The binder covered a mostly helical surface on the haloacid dehalogenase of Methermicoccus shengliensis, where small and hydrophobic side chains lay among charged ones. It was a 63-residue minibinder that faced this surface with two helices. Every statement about binding here rests on computed structures and outcomes, not on measurements.

Target sequence: MLERLEVMDEARERGLKLTREVVRLSSRAIRAAHTSHLDEAERMLARARKILDDIESTLSPHPMVYYAGFVHHAQQEYAEGCIFISLIKGERIPTPEELGVMDAAYLSGVADAVGELRRHILGLLAAGRIEHARTMLSVCEEIHHWLVQVDYPDAITMGLRRKTDVVAQLIDRTWSDVGAFMAARRIEEATKR

Starting binder: GEDELVELAMEVIGHIIATALDDSKEYKAARKELMRILGRQLARLPSLGRRVKAEAKRRFPNQ

Here is the predicted structure of the unmutated complex.
């Protein structure tokens, strides 16, 4: 009994160290993507994927530890990074199976990626790229429409309903931002003649 | 007409005021660009600029 608990505790400590690195790499990949360093961002997420594989093999004998919550959080950050990069590249969103993450972590990652996409849209507006900003905003709306259809209890989705409501609020604010730029452009067009 | 342009300018100014406390780097950059675009157009048409200033003071007293 005590030797089994010792092995579990050692696996837990290793799992905590590894998940912190996944979160660090995923957060840094998102920041690199915001500054258009997509190759660097993808390399960081590739490293994070290898660490997630190590976590899965380390903790597979210990399901109580694997499902304690900290692996879910790391998978959520990883999924957010991967999804955000796919969205700004104009590619299709990867599936939970392609990312190798739990469904609840995936769903939360999708929702959080909209927050990152809003930041990207604001950068497009600041650069005068209003049409591109509108295209990205319509992608956010499609994501929200899909998230609303995921109608299961929070115990299963781990708090998705609140995140879906935040996504709706972010979309409304972003429409106000885009609308203001469109209004300013209409004034410019009219004052030219 | 010019009344429509005043309404569009109120939409822009109202948005700038409503978002003034948002401190994110991206948001500050976007808001600065928006103010620059509007200011340039109003400087080109002083009579419109005067109408916009008067209406903005009426709708948004204190800023």
């Amino acid at each position: 009994m005590l030797e089994r608990l010792e092995v579990m505790d050692e696996a837990r400590e290793r799992g905590l160290k590894l998940t912190r690195e996944v979160v660090r790499l995923s957060s840094r990949a998102i920041r690199a993507a915001h500054t258009s360093h997509l190759d660097e961002a993808e390399r960081m997420l590739a490293r994070a994927r290898k660490i997630l594989d190590d976590i899965e093999s380390t903790l597979s004998p210990h399901p109580m530890v694997y499902y304690a919550g900290f692996v879910h959080h790391a998978q959520q950050e990883y999924a957010e990074g991967c999804i955000f990069i796919s969205l700004i590249k104009g590619e299709r969103i990867p599936t939970p199976e392609e990312l190798g993450v739990m469904d609840a972590a995936y769903l939360s990652g999708v929702a959080d990626a909209v927050g990152e996409l809003r930041r990207h849209i604001l950068g497009l507006l600041a650069a005068g790229r209003i049409e591109h900003a509108r295209t990205m905003l319509s992608v956010c709306e499609e994501i929200h429409h899909w998230l609303v259809q995921v109608d299961y209890p929070d115990a299963i989705t781990m708090g998705l309903r609140r995140k879906t409501d935040v996504v709706a609020q972010l979309i409304d604010r972003t429409w106000s931002d885009v609308g203001a730029f469109m209004a300013a452009r209409r004034i410019e067009e009219a004052t030219k003649r | 007409g010019e009344d429509e342009l005043v309404e569009l300018a109120m939409e822009v100014i109202g948005h700038i005021i409503a978002t003034a406390l948002d401190d994110s780097k991206e948001y500050k950059a976007a808001r600065k660009e928006l103010m620059r675009i509007l200011g340039r157009q109003l400087a080109r048409l002083p009579s419109l600029g005067r109408r916009v200033k008067a209406e903005a003071k009426r709708r948004f007293p204190n800023q």

Below, residues numbered above 100 belong to the target and all others to the binder. Each variant was built on the incumbent, the best design up to that point, and compared with it.

The first variant put glutamine in place of Glu4, a first-helix residue that formed a salt bridge with the target's Arg186. The replacement was expected to leave binding as it was, and the starting design stayed. Gln4 made no lasting contact, suggesting that the bridge contributed little.

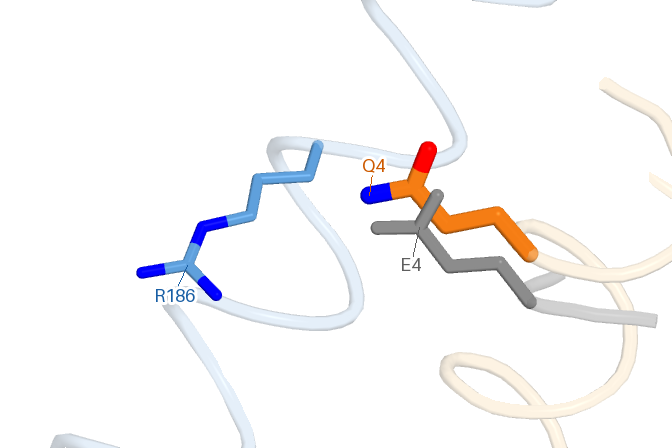
Glutamine in place of Glu4 near Arg186, with the old side chain gray, the new one orange and the target blue. In every panel, a dashed line is a polar contact in that particular model; the text counts only contacts that most of the models share.

Further along that helix came glutamine in place of Glu11, which rested against Ala183. Predicted affinity stayed about the same, and the incumbent stood. Gln11 only grazed Gly179, Ala180 and Ala183, so removing the charge apparently gained nothing by itself.

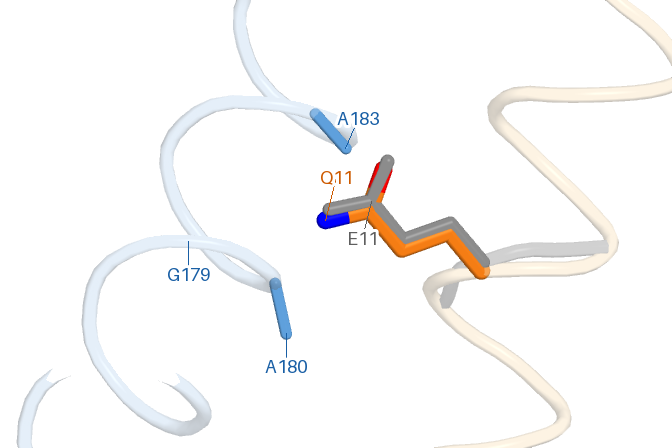
Glutamine in place of Glu11, with Gly179, Ala180 and Ala183.

Next was phenylalanine in place of His15, which hydrogen-bonded to Ser176 and Asp177 and lay against both and Ala180. The modelled binding improved, making this the incumbent. Phe15 gave up the hydrogen bonds but still covered Asp177 and Ala180, perhaps because a nonpolar ring was easier to bury there. Elsewhere, Tyr27 gained a hydrogen bond to Arg118, Ile37 reached Glu188, and the Glu4 bridge lapsed.

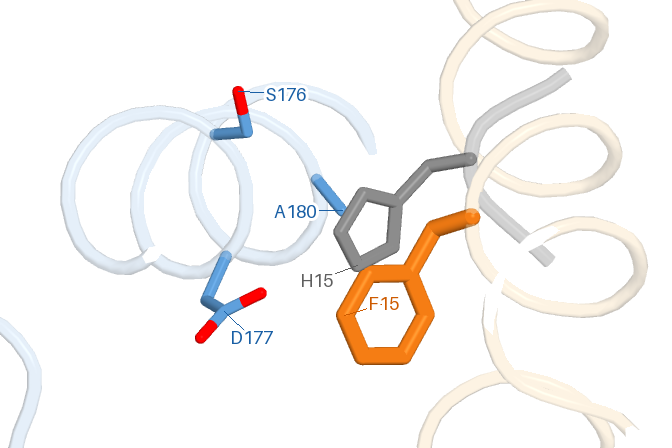
Phenylalanine in place of His15, with Ser176, Asp177 and Ala180.

On the second helix, phenylalanine was tried in place of Ala30, which touched only Phe181. This variant was predicted to bind less tightly and was dropped. Phe30 reached Leu122, Leu125, Ala126, Asp177 and Phe181, but the rigid ring may have crowded the space among them.

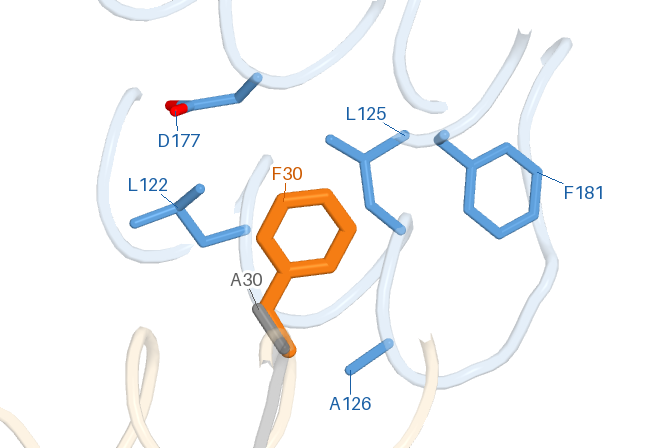
Phenylalanine in place of Ala30, with Leu122, Leu125, Ala126, Asp177 and Phe181.

One variant paired isoleucine in place of Glu11, beside Ala183, with arginine in place of Glu33, which lay on Ala126 and Phe181. The pair was favorable for predicted binding, and both were carried forward. Ile11 added Ala180, Arg33 extended to the target's loop residue Gly128, and the Glu4 bridge returned. Removing two acids from largely nonpolar surroundings may have helped, though neither replacement could be credited alone.

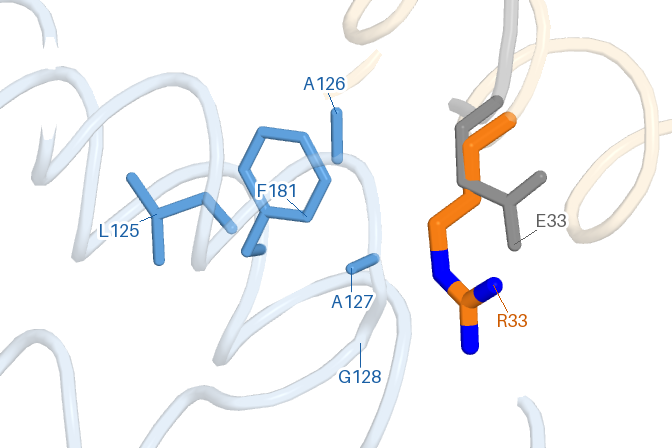
Arginine in place of Glu33, with Leu125, Ala126, Ala127, Gly128 and Phe181.

Proline in place of Lys25 altered a second-helix residue with no stable hold on the target. It was expected to make little difference to binding and was not kept. Pro25 also stayed clear of the target, and proline is often tolerated near the start of a helix.

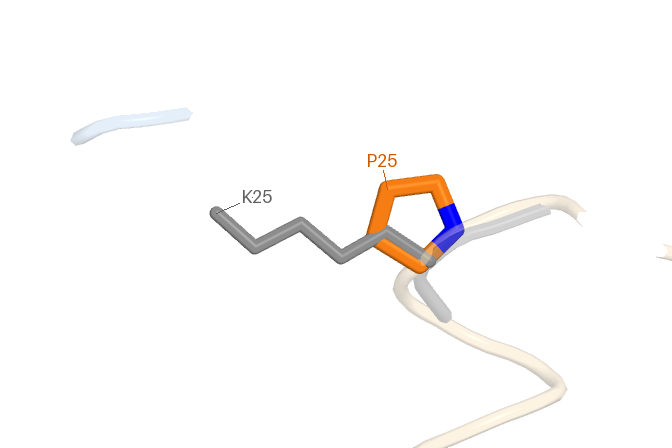
Proline in place of Lys25, with no target residue close enough to show.

Leucine then went in place of Ala30, the small neighbor of Phe181. Predicted affinity went up, and this variant became the incumbent. Leu30 met Leu122, Leu125, Ala126, Asp177 and Phe181, while Ile11 lost Ala180 and Tyr27 lost Leu122. Phenylalanine had reached the same five residues, so fit probably mattered more than reach, with the smaller, more flexible leucine settling more easily. The two were, however, tried on different incumbents.

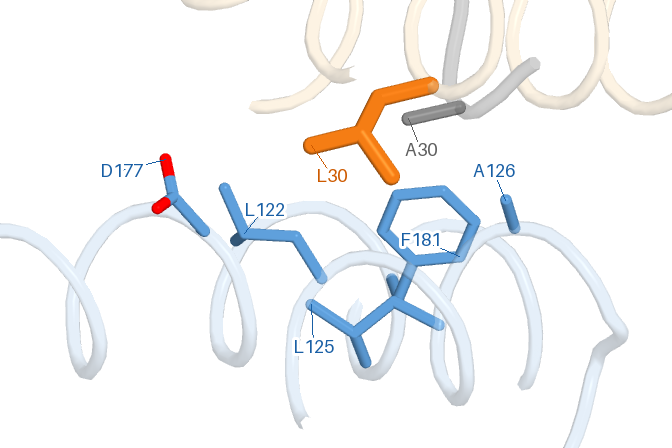
Leucine in place of Ala30, with Leu122, Leu125, Ala126, Asp177 and Phe181.

In the loop after the second helix, tyrosine was put in place of Leu45, which leaned on Thr191. The binder was essentially unchanged in modelled binding, so leucine remained. Tyr45 kept the contact and hydrogen-bonded to the Thr191 backbone, while Gln41 stopped packing there, possibly an even trade.

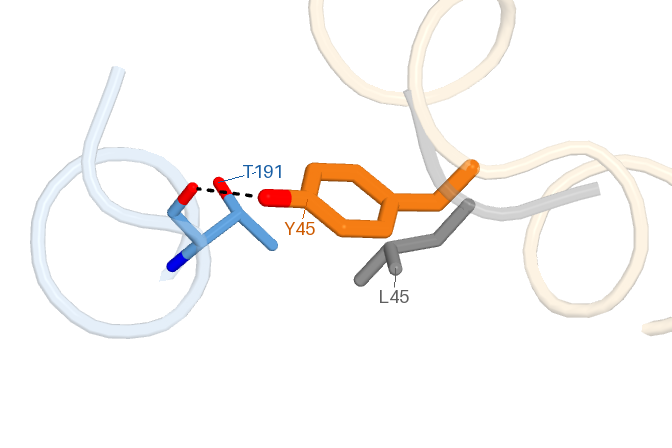
Tyrosine in place of Leu45, with Thr191.

Leucine in place of Glu4 again altered the salt-bridge partner of Arg186. The variant was predicted to bind about as tightly as the incumbent, which stayed. Leu4 merely brushed Arg186, a second sign that the bridge was dispensable.

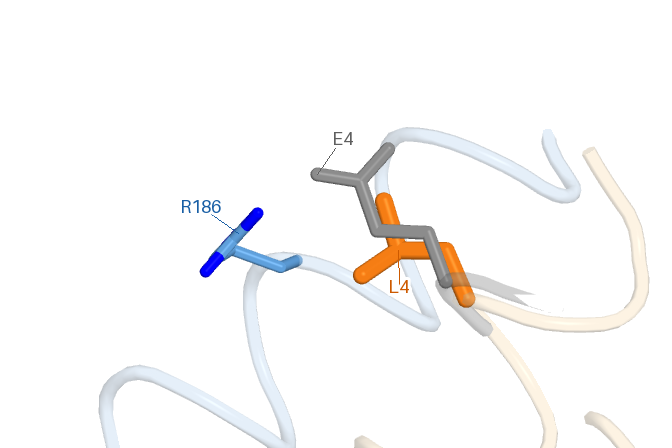
Leucine in place of Glu4, with Arg186.

Glycine was next put in place of Ala29, a second-helix residue in glancing contact with Ala126. This was unfavorable for computed binding, and alanine was retained. Gly29 touched Ala126 just as lightly, so the contacts offered no explanation. Glycine's flexibility may have loosened the helix.

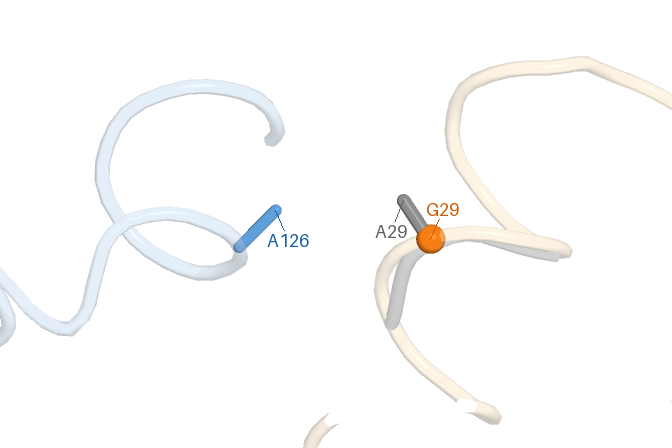
Glycine in place of Ala29, with Ala126.

Serine in place of Ile11 shortened a side chain that sat against Ala183. It was expected to leave binding much as before and was not adopted. Ser11 hardly reached Ala183, implying that isoleucine's packing there was worth little.

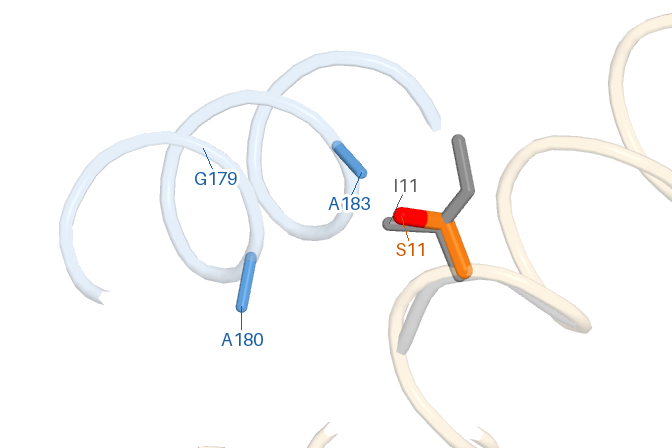
Serine in place of Ile11, with Gly179, Ala180 and Ala183.

Another variant combined glutamate in place of Ile11, on Ala183, with leucine in place of Arg33, which spanned Ala126, Gly128 and Phe181. Predicted affinity fell sharply, and both were discarded. Glu11 still met Ala183, but Leu33 fell short of Gly128, and Leu30 lost Phe181. Position 11 had tolerated other replacements, which pointed toward position 33, although this variant could not separate the two.

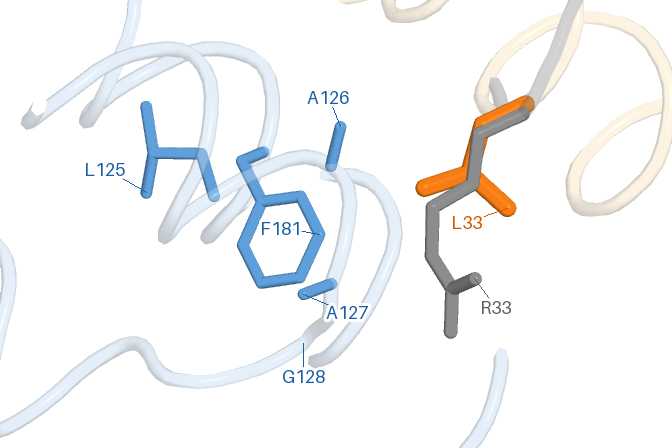
Leucine in place of Arg33, with Leu125, Ala126, Ala127, Gly128 and Phe181.

One helical turn further on came lysine in place of Ile37, which lay against Ala184 and Glu188. Modelled binding was impaired, so isoleucine stayed. Lys37 formed a salt bridge with Glu188 but left Ala184. An exposed charge pair probably could not repay the lost hydrophobic packing.

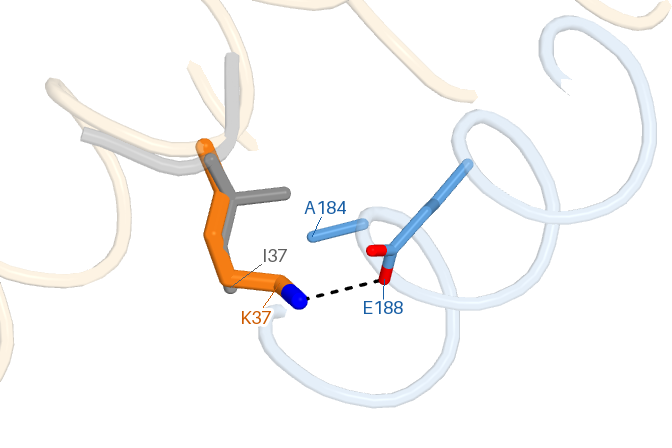
Lysine in place of Ile37, with Ala184 and Glu188.

Valine was tried in place of Gln41, which touched Ile187, Glu188 and Thr191 and hydrogen-bonded to the threonine. The variant was predicted to bind about as well as the incumbent and did not displace it. Val41 kept Ile187 and Thr191 without the hydrogen bond, which therefore seemed inessential. Meanwhile Tyr27 regained Leu122 and Leu5 lost Ala190.

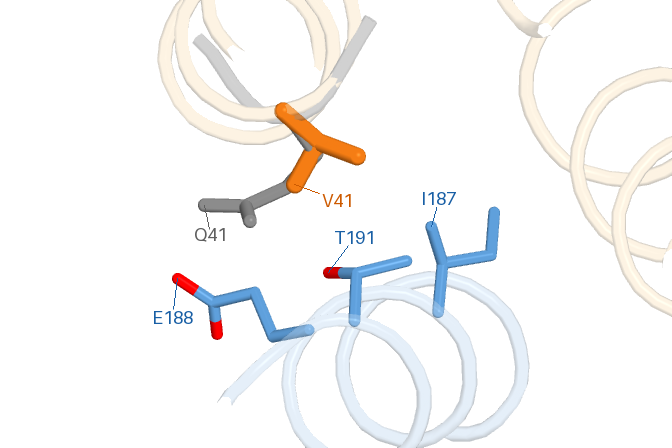
Valine in place of Gln41, with Ile187, Glu188 and Thr191.

In the middle of the second helix, phenylalanine went in place of Leu34, which nestled against Ala180 and Phe181. This was unfavorable for predicted binding and was set aside. Phe34 added Ala184, and Ile11 and Tyr27 each regained a contact, but Leu30 lost Leu122 and Arg33 lost Ala126. The larger ring may have nudged those neighbors out of position.

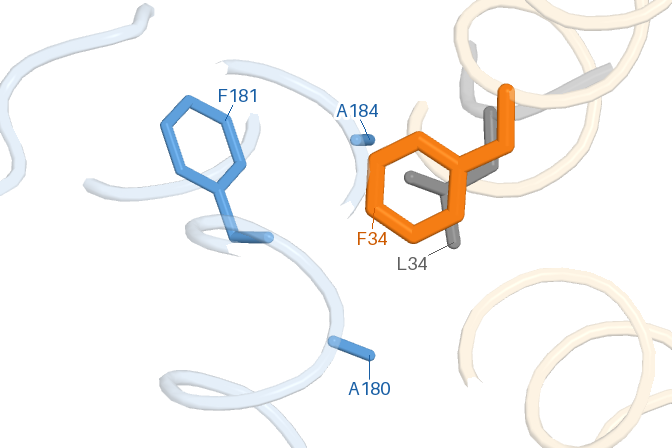
Phenylalanine in place of Leu34, with Ala180, Phe181 and Ala184.

Phenylalanine in place of Leu8, which covered Ala183, Arg186 and Ile187, came together with alanine in place of Arg44, which skimmed Lys192. The pair was expected to leave binding roughly level, and neither was kept. Phe8 covered the same three residues, while Ala44 made no persistent contact. The ring apparently found room but no new surface.

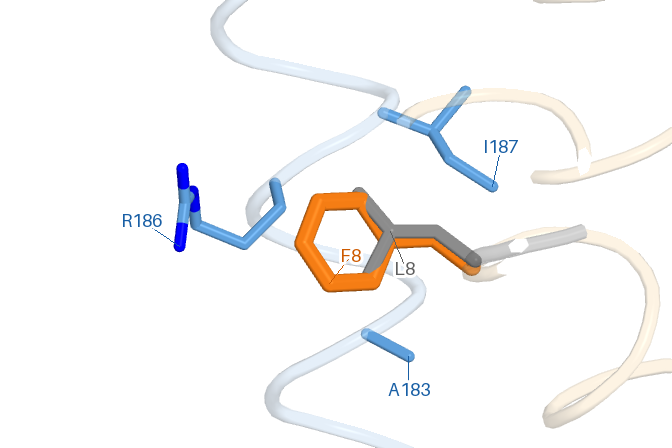
Phenylalanine in place of Leu8, with Ala183, Arg186 and Ile187.

Alanine in place of Lys32, which had no regular target partner, accompanied alanine in place of Gln41, the neighbor of Ile187, Glu188 and Thr191. Predicted affinity stayed about the same, and the incumbent remained. Ala32 stayed off the target and Ala41 kept only Thr191, while Arg44 picked up Thr191 and Tyr27 regained Leu122. This end of the interface again seemed forgiving.

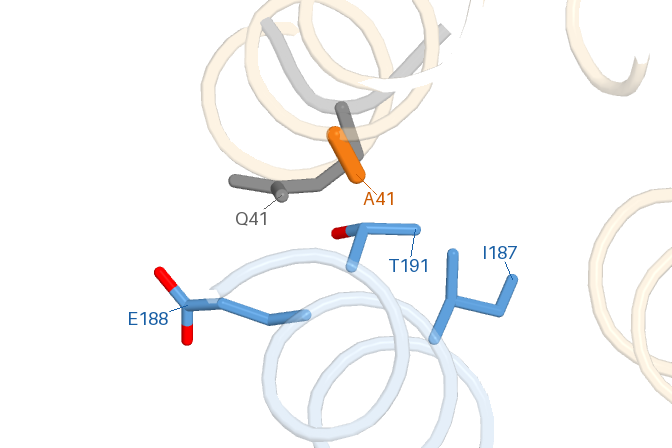
Alanine in place of Gln41, with Ile187, Glu188 and Thr191.

The best design overall carried isoleucine in place of Glu11, phenylalanine in place of His15, leucine in place of Ala30 and arginine in place of Glu33. It was predicted to bind far better than the starting design, and its interface was modelled with confidence.

Final binder: GEDELVELAMIVIGFIIATALDDSKEYKALRKRLMRILGRQLARLPSLGRRVKAEAKRRFPNQ

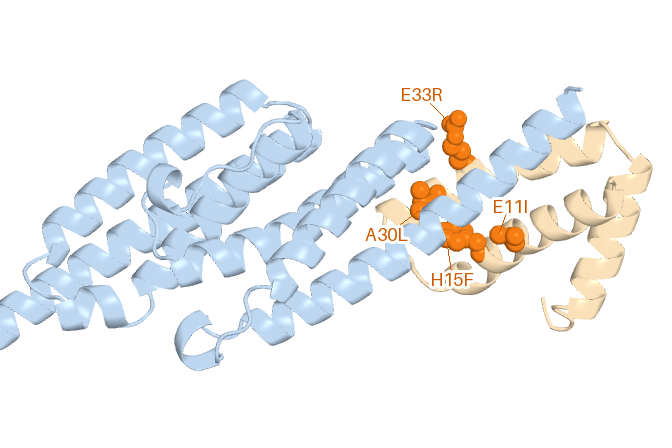
The whole final complex, with the target pale blue, the binder pale orange and the side chains that differ from the start as orange spheres.

On this target, the predictions favored a well-fitted hydrophobic center. That meant phenylalanine at binder position 15 over the target's Asp177 and Ala180, leucine at 30 between Leu122 and Phe181, leucine at 34 against Ala180 and Phe181, and isoleucine at 37 on Ala184. They also favored arginine at 33, reaching toward Gly128, although it was never changed alone. Val12, Glu26 and Tyr27 held contacts in the final model but went untested.

Positions 4, 8, 11, 41 and 45 accepted other side chains with little predicted effect, and polar bonds at the edges seemed to count for little. The predictions argued against phenylalanine at 30 or 34, glycine at 29, lysine at 37 even with its salt bridge, and the combination of glutamate at 11 with leucine at 33.